The site on this STAS domain-containing protein from Shewanella poses a problem of mixed chemistry. It consists largely of strands on which hydrophobic side chains lie among polar and charged ones, so a binder has to cover the greasy parts without leaving their polar neighbours buried and unpaired. The binder here is a nanobody, and numbering is sequential along each chain rather than by an antibody scheme. All structures and binding effects below are computed, and none is measured.

Target sequence: MAVQVERKANFLILTFSDELNIFTVREHWEVLMALRGEPVSQLLVDVSAVTDLDTAGIQLLAWFCHQLPVEESRQFLGGDNPVVSRLVTLFSPEAPSLAAWLGNQETQ

Starting nanobody: EVQLVESGGGVVQPGGSLRLSCVASRIIIEYSVMAWYRQTPGNQRDWLATIYPLDITAYADSVKGRFTVSRDNAKNTVYLQMNSLRPEDTALYYCRDLINGYWGQGTLVTVSS

Predicted starting complex, target first:
């Protein structure tokens, strides 16, 4: 399933679910490319429902974390998802911004 | 400490409806992100639905159109309205606070002919 995009008031919410991998990354990317341009006030990115993640999915997430200007706040959910956290740990020397991005959502 | 208490589970015929409730304490659900999951024996918990700020919602394909997540901020309660229930919807249903990572204890739904 491609990423679910909802926009309401000053929020943009991206819900990733199911597979985020080489077989699905193009569908996600096409949706995310359509979002480029206008800044948003508040961005929420939710990867907590992702069940399968590979290197292509990691690259898409890393690319996206730099794409959209956000004026007030950025929130990331899913740092405790083991599918996400295990793979990000594996690639953190090569993608430190992604590791920092996801680590901001895991403290508590 | 945060507590999430699910209720409303029970036995229902195929095609029937149930509404599950999740009452939260020590968090304000209006400012949180709340989700529903279900689990069958021997399997991982499957995501069903999430409710975000401003009542924005997202659904798994398996339940889209049949299940509706909502909340009542005055009662600090999240709901899952389940319609057109099928035997494969039989499971233990959990609510979850995605901001803080808390889970409820679960409520059992059995759909049997």
């Amino acid at each position: 399933m491609a990423v679910q995009v909802e926009r309401k008031a000053n929020f943009l919410i991206l819900t990733f679910s199911d597979e985020l991998n080489i077989f699905t990354v193009r569908e996600h990317w096409e949706v995310l490319m359509a979002l480029r341009g206008e800044p948003v006030s508040q961005l929420l990115v939710d990867v907590s429902a992702v069940t399968d993640l590979d290197t292509a999915g990691i690259q898409l997430l890393a690319w996206f974390c730099h794409q959209l200007p956000v004026e007030e706040s950025r929130q990331f959910l899913g740092g405790d998802n083991p599918v996400v956290s295990r793979l990000v740990t594996l690639f953190s020397p090569e993608a430190p911004s992604l590791a920092a991005w996801l680590g901001n959502q895991e403290t508590q | 400490e945060v507590q999430l208490v699910e209720s409303g589970g029970g036995v229902v015929q195929p095609g029937g409806s149930l509404r599950l409730s999740c009452v939260a304490s020590r968090i304000i659900i209006e400012y949180s992100v709340m989700a529903w999951y279900r689990q069958t024996p021997g399997n991982q918990r499957d995501w069903l639905a999430t409710i975000y700020p401003l009542d924005i919602t997202a659904y798994a394909d398996s339940v889209k159109g049949r299940f509706t997540v909502s909340r009542d901020n005055a009662k600090n309660t999240v709901y899952l309205q389940m319609n057109s229930l099928r035997p494969e919807d039989t499971a233990l249903y959990y609510c979850r606070d995605l901001i803080n990572g808390y889970w409820g204890q679960g409520t059992l739904v059995t759909v049997s002919s």

The first step is G101->Y in CDR3, where the glycine only grazes the target's D80. The result is a large predicted gain, and the mutation is kept. The tyrosine rests against D80, so the extra surface may help in this starting sequence, although that does not establish that the position needs a ring.

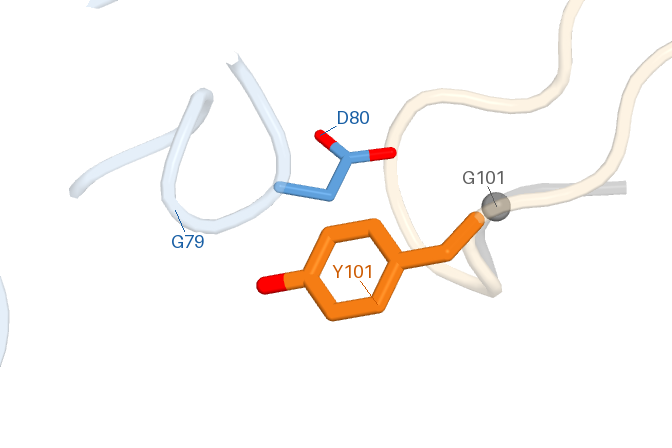
G101->Y beside target G79 and D80, with the old residue in gray, the new side chain in orange and the target's residues in blue. The close-ups each come from a single predicted structure, whose polar contacts are dashed; a bond that most other predictions lack is treated as absent in the text.

Next comes E30->R + Y31->N in CDR1, where neither original residue keeps up any contact with the target. This pair ranks higher and joins Y101 in the best design so far. The new residues make no lasting contact either, so the contacts do not explain the gain, and neither mutation can be credited alone.

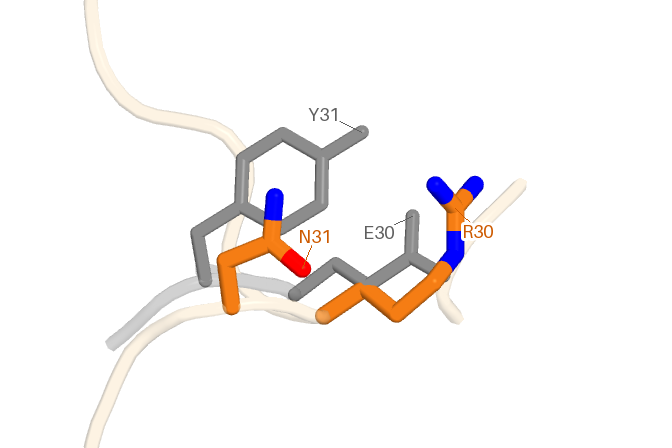
E30->R + Y31->N, with no target residue near enough to be drawn.

V33->L + I99->Y enlarges two residues around the target's L77. In CDR1, V33 sits against that leucine, while I99 in CDR3 just brushes it and target Q75. The variant ranks far lower and is dropped. It cannot be placed reliably on the target, so there are no new contacts to read. Crowding near L77 is a plausible cause, though the two mutations are not separated.

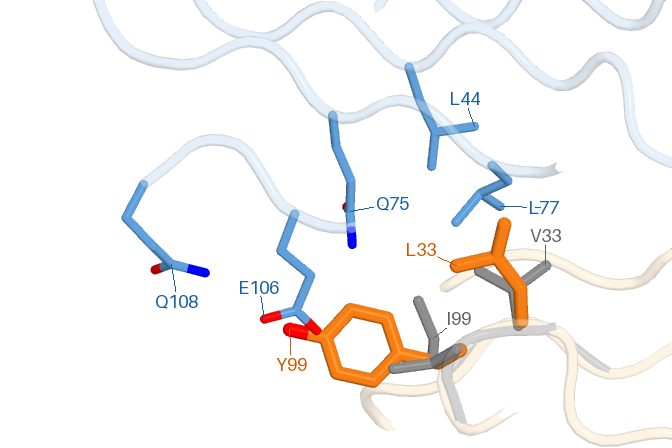
V33->L + I99->Y overlaid on the earlier design's pose, with target L44, Q75, L77, E106 and Q108.

N31->G + Y101->G removes two side chains. The binder's N31 has no stable partner, whereas Y101 now lies against both D80 and Q105 of the target. The change is predicted to be neutral, so the best design so far stays. Neither glycine holds a steady contact. Given the first step, this is surprising: the tyrosine's contacts may be dispensable in this background, or the mutation at 31 may offset their loss.

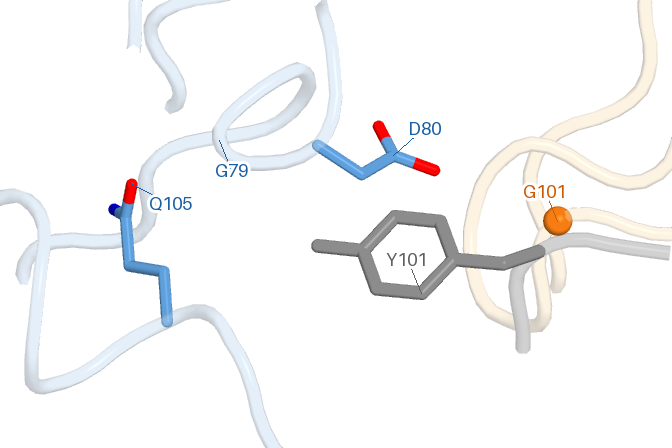
The Y101->G mutation of this pair, near target G79, D80 and Q105.

A58->K puts a long, charged side chain in CDR2, where the alanine's methyl group meets target T15. A large predicted loss follows, and the alanine stays. No dependable binding pose emerges. The likely reason is that a spot so close to the target's strand has little room for lysine, and burying a charge could add to the cost.

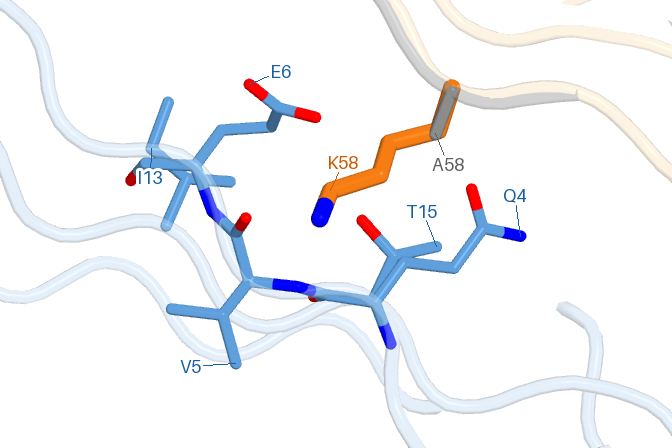
A58->K superimposed on the earlier pose, among target Q4, V5, E6, I13 and T15.

In CDR3, L98->R + Y101->F replaces a leucine lying against target S48 and L77 and takes the hydroxyl off the tyrosine that touches target D80 and Q105. The pair is predicted to be strongly deleterious and is discarded. Its position on the target is uncertain. Suspicion falls on the arginine, which brings bulk and charge to a partly hydrophobic contact, but this step alone cannot assign blame.

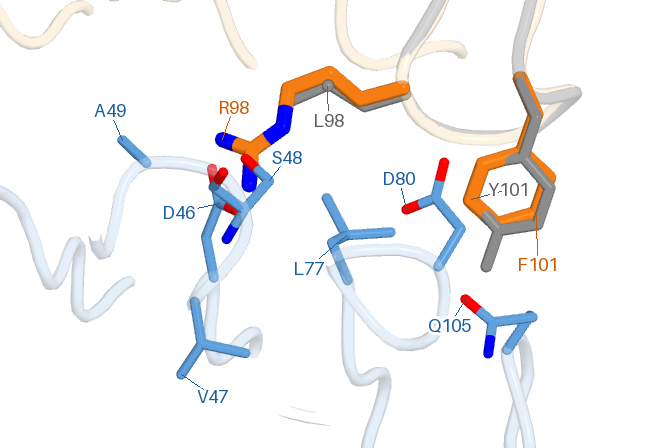
L98->R + Y101->F laid over the earlier pose, with target D46, V47, S48, A49, L77, D80 and Q105.

Y59->L changes a CDR2 residue that makes a backbone hydrogen bond to target Q4. The ranking hardly moves, and the tyrosine is retained. Leucine makes the same bond, presumably because a main-chain interaction asks little of the side chain attached to it.

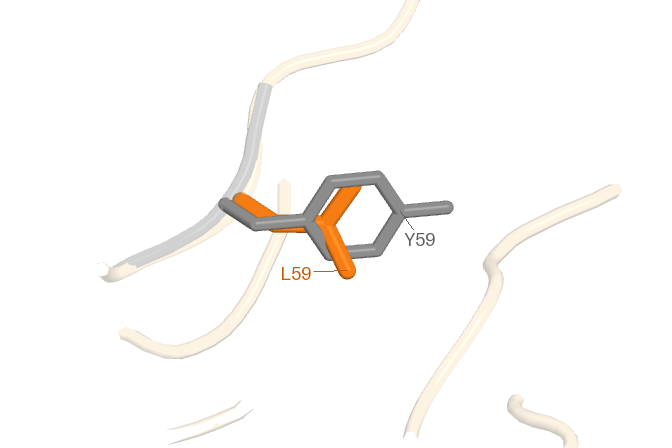
Y59->L, with no target residue within drawing distance.

Nearby, T57->L swaps a threonine at the fringe of target E6 for a larger, nonpolar residue. It ranks about level with the best design so far and is not adopted. The leucine also only skims E6, which suggests that added hydrophobic surface earns nothing when it has nothing to cover.

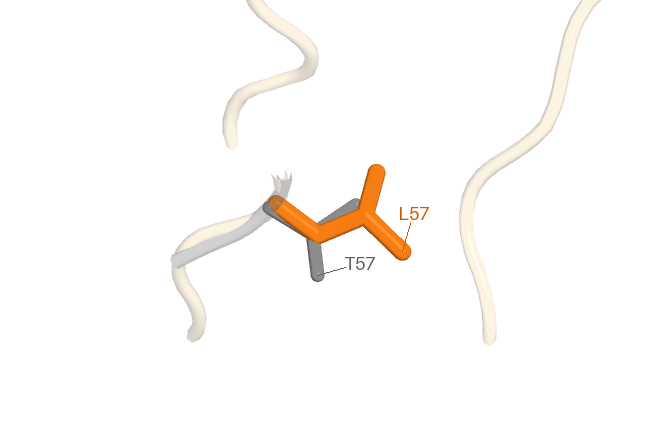
T57->L, with no target residue close enough to appear.

Y59->Q puts a flexible, polar side chain on the residue whose backbone bonds to target Q4. There is no appreciable predicted gain or loss, and Y59 stays. The hydrogen bond survives again. Aromatic, aliphatic and polar residues behave alike here, supporting the idea that the backbone does the work.

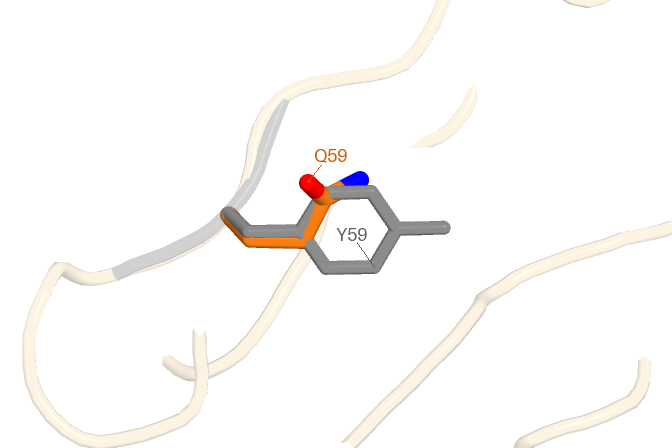
Y59->Q, shown without target residues because none is close enough.

The next step is I56->F + I99->Y. In CDR2, I56 nestles among target E6, K8 and I13, while I99 has only glancing contact with target Q75 and L77. This variant ranks lower and is set aside. Locally it looks richer: F56 keeps the old partners and adds target R7, and Y99 hydrogen bonds to Q75 and presses on L77. Elsewhere, however, the binder's P53 leaves target F11, and its L54 loses both its packing and its backbone hydrogen bond with target K8. One or both larger residues probably displace the tip of CDR2, costing more than the new contacts return.

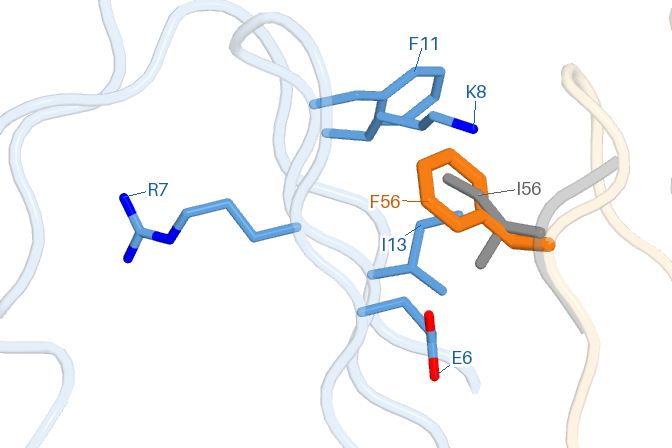
The I56->F mutation of this pair, with target E6, R7, K8, F11 and I13.

Y52->L alters a CDR2 tyrosine that lies against target I13, L44 and D46 and hydrogen bonds to target T15 and D46. The predicted loss is large, and the mutation is rejected. The modelled complex is too uncertain to show new contacts. Tyrosine seems to suit this mixed surface because its ring covers the hydrophobic residues while its hydroxyl satisfies the polar ones. Leucine is shorter, and its side chain cannot hydrogen bond.

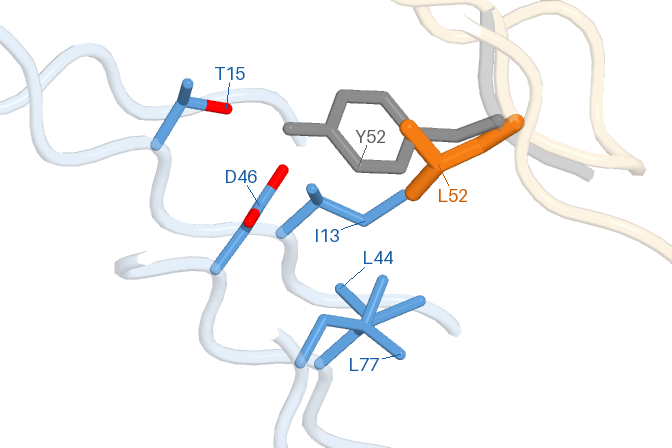
Y52->L placed on the earlier pose, facing target I13, T15, L44, D46 and L77.

L54->W + Y59->T changes two CDR2 positions. L54 touches target K8 and F11 and has a backbone hydrogen bond to K8, and Y59 has its own to target Q4. The combination is predicted to be deleterious and is not carried forward. T59 preserves the Q4 bond, but W54 retains only the packing against K8, and the binder's P53 also comes away from F11. Since position 59 tolerates other residues, the likelier cause is that tryptophan is too bulky for the loop tip to sit as before.

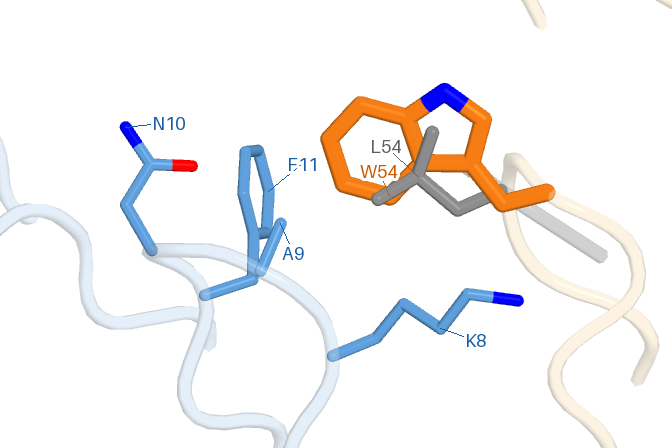
The L54->W mutation of this pair, beside target K8, A9, N10 and F11.

A58->Y sets an aromatic ring where the alanine meets target T15. It ranks far lower than the best design so far, which remains in place. As with lysine, no trustworthy pose is found. A charged and an uncharged replacement fare similarly, so size is the simplest shared explanation.

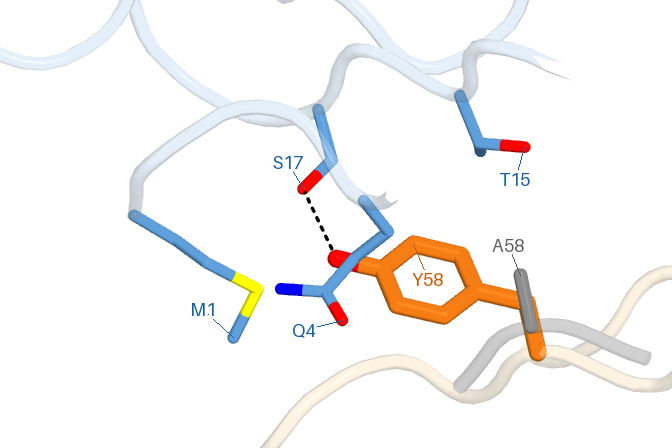
A58->Y with target M1, Q4, T15 and S17.

L98->I + Y101->F revisits the leucine on target S48 and L77 and the tyrosine on target D80 and Q105. This pair is predicted to be neutral and is not taken up. I98 keeps both of the leucine's partners, and F101 keeps D80 but not Q105. Because phenylalanine is tolerated here, the loss with L98->R + Y101->F most likely comes from the arginine.

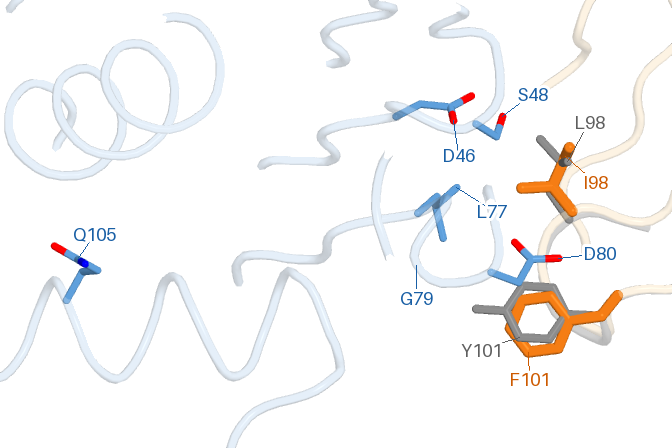
L98->I + Y101->F with target D46, S48, L77, G79, D80 and Q105.

Y52->Q + L54->K makes CDR2 more polar, replacing the tyrosine that spans target I13, T15, L44 and D46 and the leucine on target K8 and F11. The outcome is a large predicted loss, and neither mutation is kept. The variant has no reliable placement. Glutamine can hydrogen bond but probably lacks the ring's reach and coverage, and lysine would put a positive charge beside K8. Either or both could be responsible.

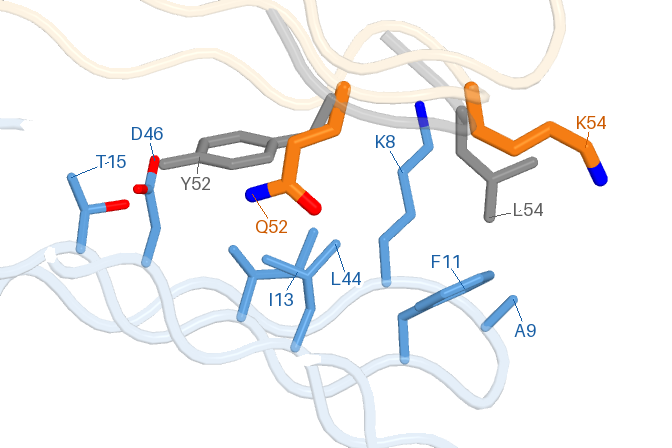
Y52->Q + L54->K overlaid on the earlier pose, with target K8, A9, F11, I13, T15, L44 and D46.

Y101->G, on its own, removes the ring from target D80 and Q105. The ranking is essentially unchanged, and the tyrosine stays. The glycine makes only faint contact with D80, as it does in the starting design. With R30 and N31 in the binder, then, the ring adds little, despite its large predicted benefit without them. The two gains appear not to add up, and the contacts do not show why.

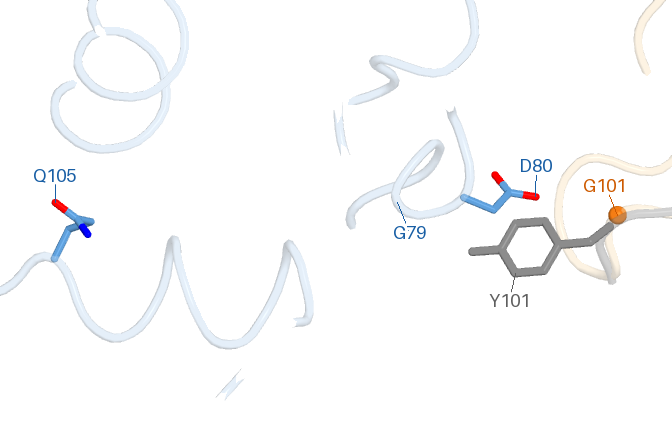
Y101->G next to target G79, D80 and Q105.

The best design overall carries E30->R + Y31->N + G101->Y. It ranks far higher than the start, and its interface is predicted with confidence.

Final nanobody: EVQLVESGGGVVQPGGSLRLSCVASRIIIRNSVMAWYRQTPGNQRDWLATIYPLDITAYADSVKGRFTVSRDNAKNTVYLQMNSLRPEDTALYYCRDLINYYWGQGTLVTVSS

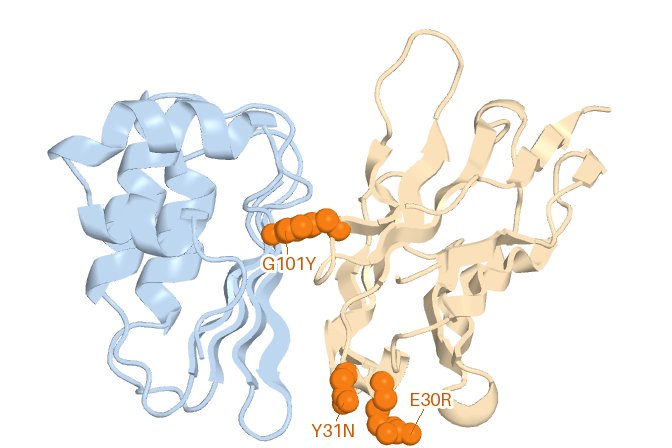
The whole final complex, with the target in pale blue, the binder in pale orange and the side chains that differ from the start as orange spheres.

The predictions favor a binder whose CDR2 fits closely against the target's strands. That means tyrosine at 52, to serve hydrophobic and polar partners together, and a residue as small as alanine at 58. They also favor keeping the moderately sized nonpolar set of P53, L54 and I56 over target K8, F11 and I13. Around target L77, the preference is for leucine or isoleucine at 98, with valine the safer choice at 33. The modelled interface also includes the binder's W47 on target T15, S17 and A49, its D61 on target M1, and a salt bridge from its R96 to target D80, though no step tests these.

There is more freedom at binder positions 57 and 59, where contact is marginal or runs through the backbone. R30 and N31 are favored as a pair for no evident structural reason, and alongside them position 101 accepts tyrosine, phenylalanine or glycine. The predictions argue against bulk at 58, against giving up the tyrosine at 52, and probably against charge at 98. Large aromatics at 54 or 56 also deserve caution, since both variants carrying one rank lower and lose contacts at the tip of CDR2.